# Side-chain swaps in a minibinder against RNA polymerase sigma24 factor

The target was RNA polymerase sigma24 factor from Actinomycetes, possibly a single domain of it.

Target sequence: MRELSGLSDVILLGLVADKDEAALREIVERHSPWLLLRLLRKTPDRDLAHEALHDTFVAVWKHPRSFRGDGDLGARLWGIAIRQLASRLRKRAQPIPIAGLDLSMLSPTVRSAEDELLIAVEHGPVGDALRSLSPELRQVMQATVVDGLSTKEAAHLLGIPQGTVKSRARVAKARLREQLMSREAWS

Starting binder: MSKKDKERRFKRVLLALFAYFELVMAAMSDSDNPIDDEEDLKVMMEFLEFFLEQFYKFFKKLRR

All structures and binding outcomes here were computed, not measured.

## The surface from target Val126 to Met181

The first mutant combined L23I and V43A. Binder Leu23, in helix 1, had rested against target Val126, Met141, Val145 and Val146, and Val43, in helix 2, against target Leu180 and Met181. The predicted binding verdict was unfavorable, so the starting design remained the current lead. No reliable pose emerged. Branching near the backbone at 23 or lost bulk at 43 may have spoiled the hydrophobic fit.

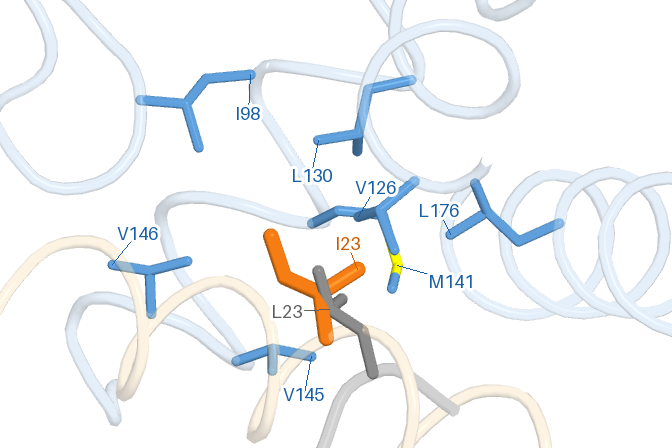
L23I near target Val126, Met141, Val145 and Val146, with the old side chain gray, the new one orange and target residues blue. Here and below, any dashes link polar atoms that lie close in one sampled model; the description keeps to bonds found in a majority of the models.

V13A, A26E and V43T came next. Binder Val13 had touched target Glu114, Leu117 and Leu118, Ala26 had met target Lys173, and Val43 lay on the same leucine and methionine. In predicted binding, this was a step backward from the current lead. The complex could not be placed with confidence. Shrinking one valine and making another polar plausibly weakened the packing, although no swap was isolated.

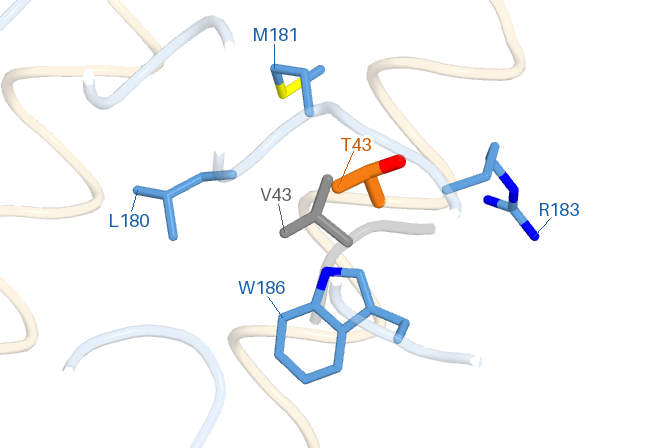
V43T beside target Leu180, Met181 and Trp186.

Another mutant carried A26W, M28Q and F55T. Binder Ala26 had adjoined target Lys173, Met28 had contacted target Leu180 and formed a backbone hydrogen bond with Arg177, and Phe55 had covered target Leu117. Predicted affinity decreased relative to the current lead. The pose was again uncertain, leaving crowding by tryptophan and the loss of two hydrophobic side chains as possible causes.

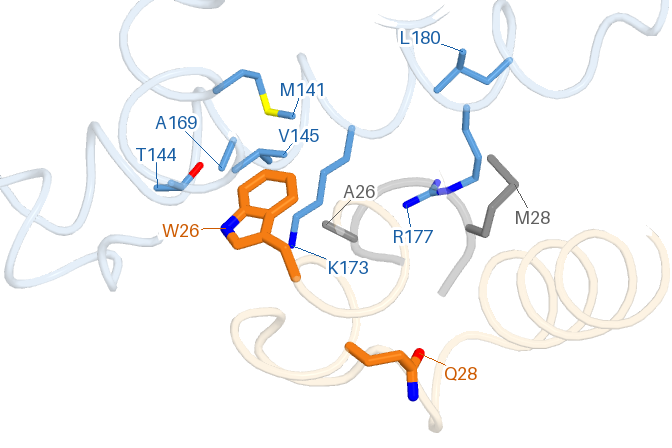
A26W and M28Q near target Lys173, Arg177 and Leu180.

## Around target Trp34, Val121 and Trp186

R12N altered a binder arginine with no consistent partner, while E46K altered a glutamate lying on target Trp186. The computed verdict was favorable, and this mutant became the current lead. Binder Asn12 settled against target Trp34, and Lys46 kept the Trp186 contact. Removing a positive charge near target Arg30 may have helped, as may placing one beside an aromatic ring.

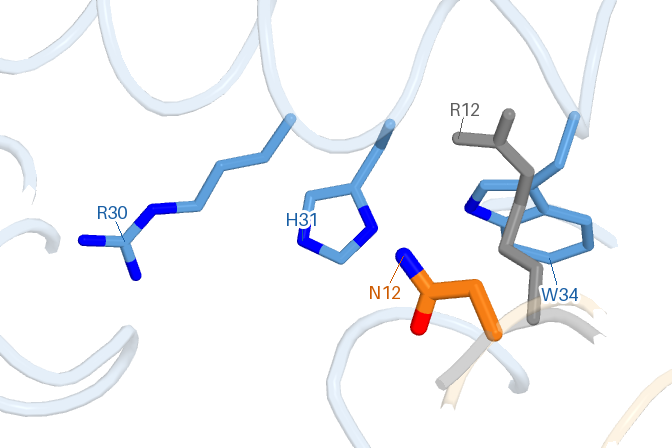
R12N near target Arg30, His31 and Trp34, with the old binder overlaid on the new pose.

L17N replaced a binder leucine that had sat against target Leu117, Leu118 and Val121. In modelled binding, it improved on the current lead and was kept. Asn17 only grazed those residues and target Arg41. Elsewhere, binder Arg9 gained a salt bridge to target Glu114, binder Leu15 reached target Trp34, and binder Met28 traded target Met181 for Leu180. The local contacts did not explain the gain, which may have reflected a small shift in pose.

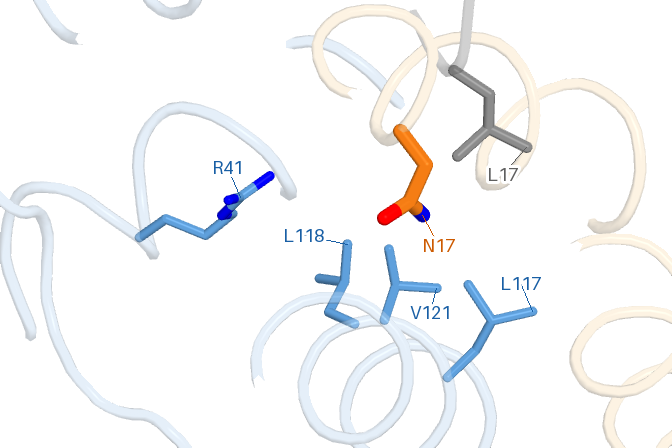
L17N facing target Arg41, Leu117, Leu118 and Val121.

E39D and F50W changed helix 2, where binder Glu39 had touched target Met181 and Phe50 had spanned target Val121, Gly124 and Pro125. Predicted affinity roughly matched the current lead, and neither swap was kept. Both replacements retained their partners, while binder Gln54 lost target Ala120. The larger ring apparently found no additional surface.

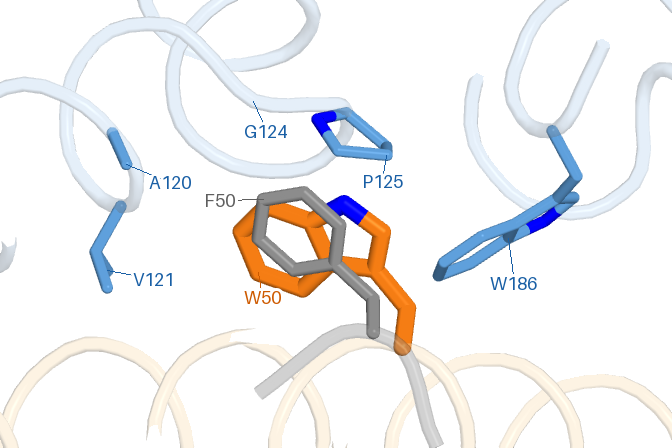
F50W over target Val121, Gly124 and Pro125.

L15N, A19S and F47A were made together. Binder Leu15 had contacted target Trp34, Ala19 target Val146, and Phe47 target Val126 and Trp186. The predicted verdict was favorable, and all three entered the current lead. Binder Asn15 hydrogen-bonded to target Asp72, Ser19 stayed on Val146, and Ala47 retained only Trp186. Binder Val13 reached target Trp34 and binder Arg8 approached the like-charged target Arg30, while helix 2 shed contacts with target Leu117, Ala120 and Val121. The binder may have resettled in favor of helix 1, but no single swap could be credited.

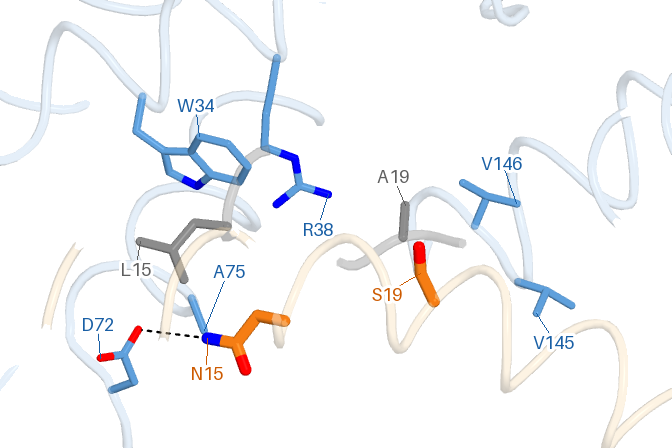
A19S and L15N near target Trp34, Asp72 and Val146.

## Helix 1 between target Trp34 and Lys173

E22K reversed the charge of a binder residue that had only brushed target Val145. In predicted binding, it was neither a gain nor a loss, and the current lead stood. Lys22 donated a hydrogen bond to the Val145 backbone, perhaps too exposed to water to add much.

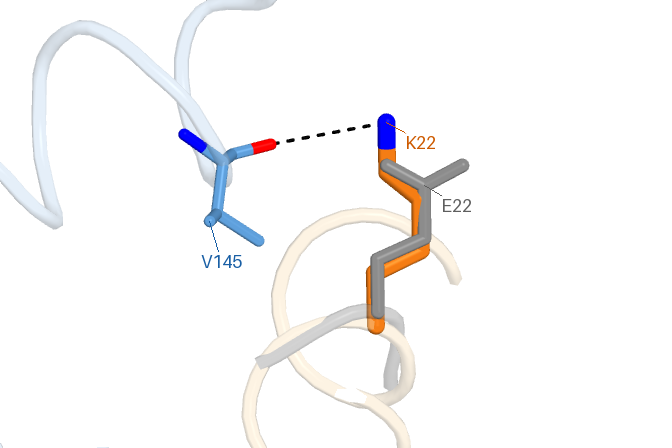
E22K beside target Val145.

E22K was then paired with A16Y, at a binder alanine that had touched only target Trp34. Predicted affinity increased over the current lead, and both swaps were adopted. Tyr16 reached target Trp34, Arg38, Leu118, Val121 and Glu122, hydrogen-bonding to the last, while Lys22 again bonded to target Val145. Because E22K alone had been neutral, the gain probably came from tyrosine filling space that alanine had left empty.

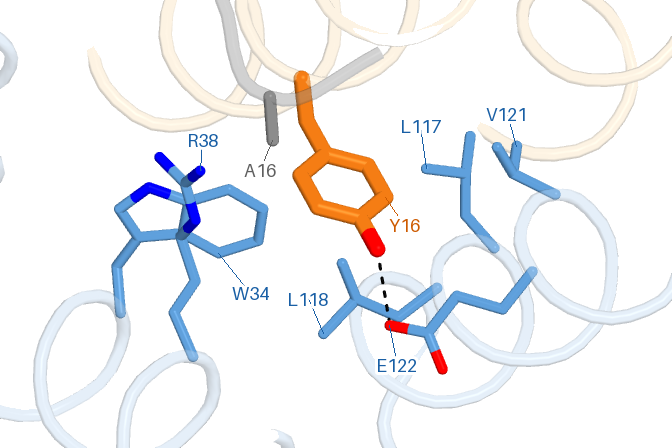
A16Y among target Trp34, Arg38, Leu118, Val121 and Glu122.

L23W and F55W introduced two tryptophans. Binder Leu23 had nestled among target Val126, Leu130, Met141, Val145 and Val146, whereas Phe55 now scarcely reached target Leu117. The computed verdict was strongly unfavorable, and the mutant was discarded. Trp23 exchanged target Val126 for Leu176, and Trp55 remained marginal. Binder Tyr16, Ser19 and Lys22 lost contacts with target Glu122, Val146 and Val145, respectively. An oversized ring at 23 probably displaced helix 1, although F55W could not be excluded.

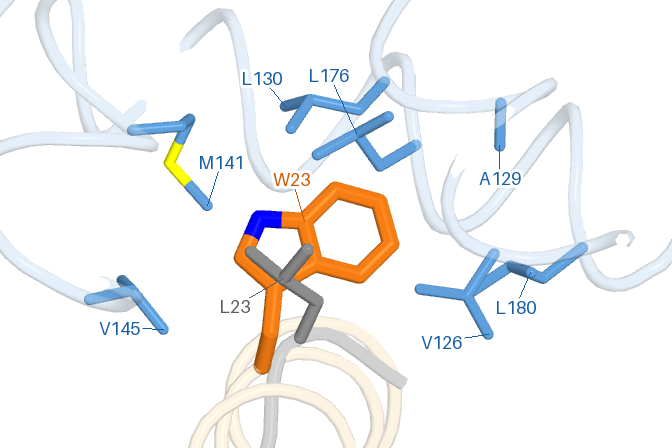
L23W among target Val126, Leu130, Met141, Val145 and Leu176.

A26D put an acid where binder Ala26 had met target Lys173. In modelled binding, it neither improved on nor fell behind the current lead, and it was not kept. Asp26 touched the lysine without forming a salt bridge. Binder Met28 regained its backbone hydrogen bond with target Arg177 as binder Lys22 lost its own to target Val145, changes that may have cancelled.

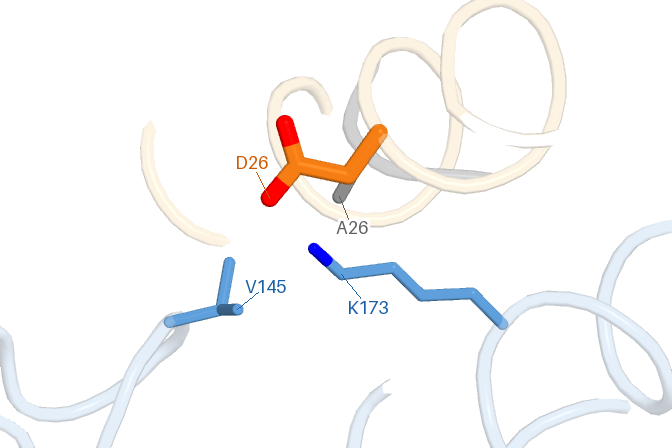
A26D near target Val145 and Lys173.

K22R and N33S altered binder Lys22, bonded to the target Val145 backbone, and the loop residue Asn33, which had leaned on target Arg177. Predicted affinity about matched the current lead, which was retained. Arg22 bonded to the backbones of both Val145 and Val146, while Ser33 had no lasting partner. Polar bonds from position 22 again seemed to matter little.

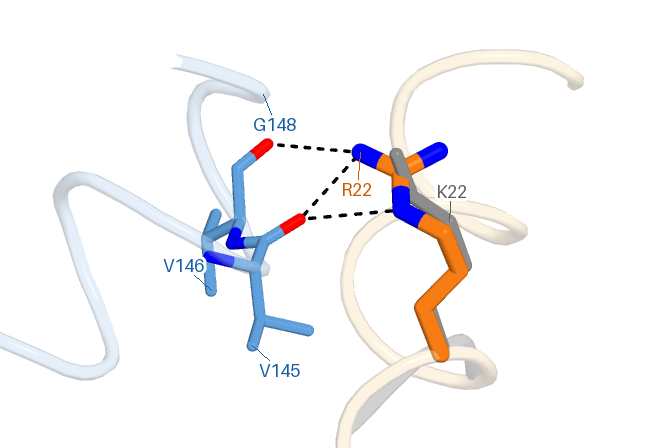
K22R beside target Val145 and Val146.

N17L restored leucine where binder Asn17 had skimmed target Leu117 and Val121. The predicted verdict was favorable, making this the current lead. Binder Leu17 and Tyr16 both settled on target Leu117, and binder Met28 recovered its backbone bond with target Arg177. Binder Tyr16 and Tyr20 lost packing against target Glu122, and binder Gln54 left target Val121. Since the opposite swap had helped earlier, the preference at 17 probably depended on its surroundings, which now included Tyr16.

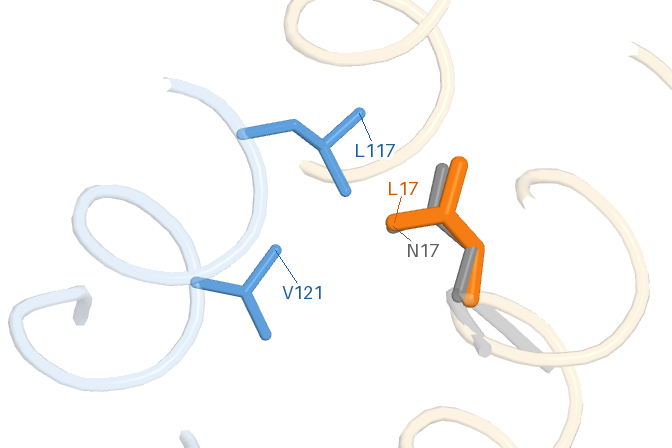
N17L facing target Leu117 and Val121.

A26E and N33E added acids at binder Ala26, next to target Lys173, and at Asn33, by now without a stable partner. In computed binding, the pair was level with the current lead and was set aside. Glu26 formed a salt bridge with Lys173 and touched target Val145, Glu33 stayed free, and binder Ala27 lost target Arg177. The ion pair may only have repaid the cost of shedding water. This tolerance also suggested that A26E had not by itself caused the second mutant's decline.

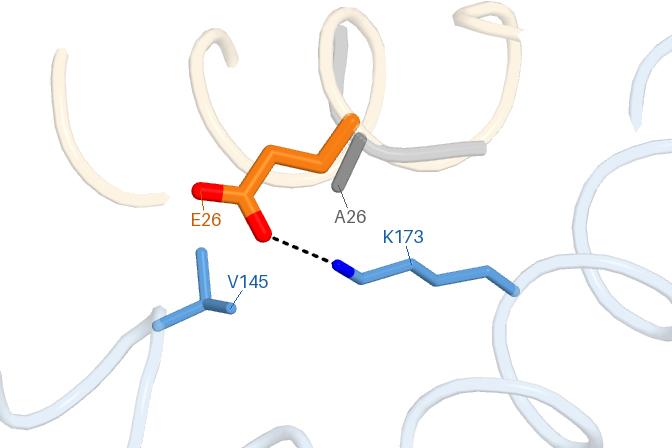
A26E near target Val145 and Lys173.

## The binder's loop and helix flanks

N33E was also tested alone, at the same unpartnered binder asparagine. Predicted affinity matched the current lead, which stayed in place. Glu33 found no persistent contact, so its charge probably faced solvent.

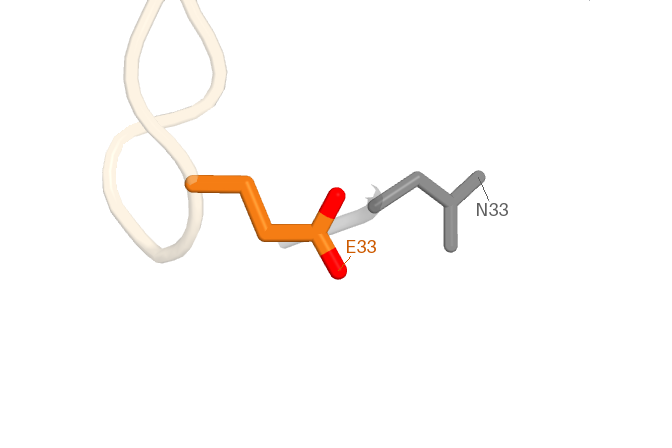
N33E with the old binder overlaid on the new pose and no target residue close enough to draw.

F18G was then combined with N33E; neither binder Phe18, in helix 1, nor Asn33 had engaged the target consistently. The modelled verdict was neutral, and the swaps were dropped. Neither new residue made steady contact. Glycine tends to destabilize helices, but no penalty was apparent here.

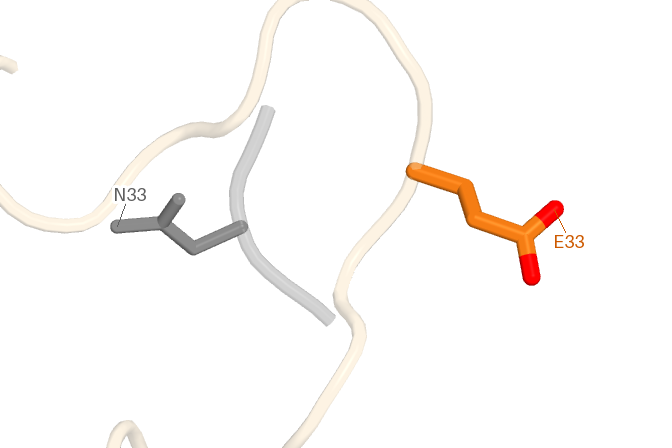
N33E in the mutant with F18G, with the old binder overlaid on the new pose and no target residue within drawing range.

D5E and K42E changed binder Asp5 in helix 1 and Lys42 in helix 2, both lacking regular target partners. In predicted binding, this was neither a gain nor a loss, and the current lead was unchanged. Both glutamates stayed off the target, probably explaining the small effect. Binder Arg8 lost a hydrogen bond to the target Arg30 backbone, and binder Leu23 and Ala26 lost target Val126 and Lys173, without evident cost.

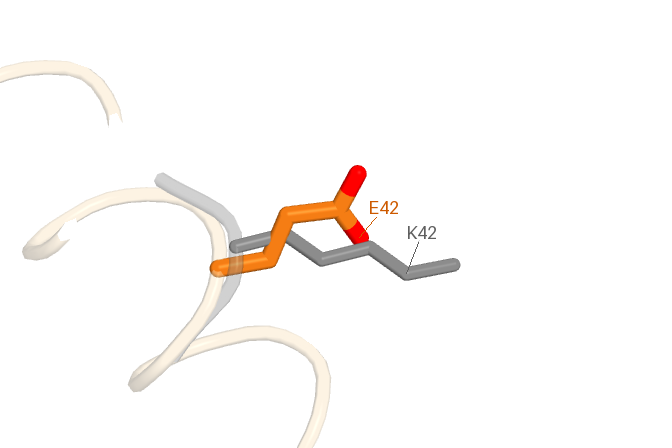
K42E, with no target residue near enough to draw.

## The assembled interface

The best design was the lead produced by N17L. It differed from the start by R12N, L15N, A16Y, A19S, E22K, E46K and F47A, and was predicted to bind far better, with a confidently modelled interface.

Final binder: MSKKDKERRFKNVLNYLFSYFKLVMAAMSDSDNPIDDEEDLKVMMKALEFFLEQFYKFFKKLRR

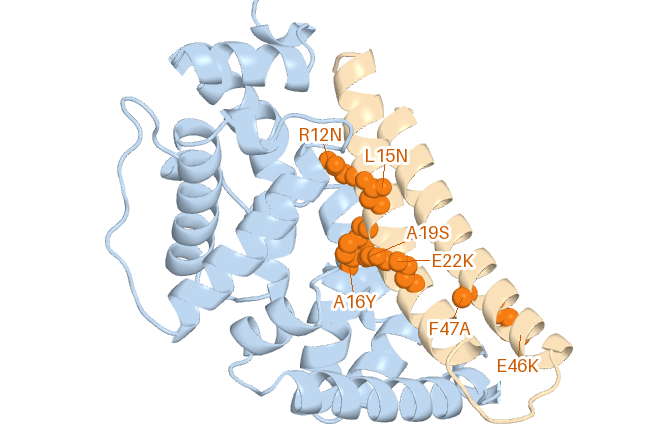
The final complex, with the target pale blue, the binder pale orange and side chains that differ from the start as orange spheres.

The predictions favored a largely hydrophobic interface led by helix 1. Its clearest preference was tyrosine at binder position 16, against target Trp34, Leu117, Leu118 and Val121, with leucine at 17 once that ring was present. Binder Leu23 filled the pocket around target Met141 and Val145, while binder Met28 and Val43 covered target Leu180 and Met181. Binder Val13, Tyr20, Phe50 and Phe58 extended the nonpolar contact along target Leu117 to Pro125. Asparagine at binder 12 and 15, serine at 19, lysine at 46 and alanine at 47 were favored only in combinations.

Salt bridges joined binder Arg9, Lys11, Asp40 and Lys61 to target Glu114, Asp72, Arg177 and Glu116, respectively, but their value was untested. Added polar bonds at binder 22 and 26 and charge changes at 5, 33 and 42 brought no predicted benefit. The predictions argued against enlarging or reshaping Leu23 and against smaller or more polar residues at 13, 28 and 43, although each of those swaps was tested only alongside others.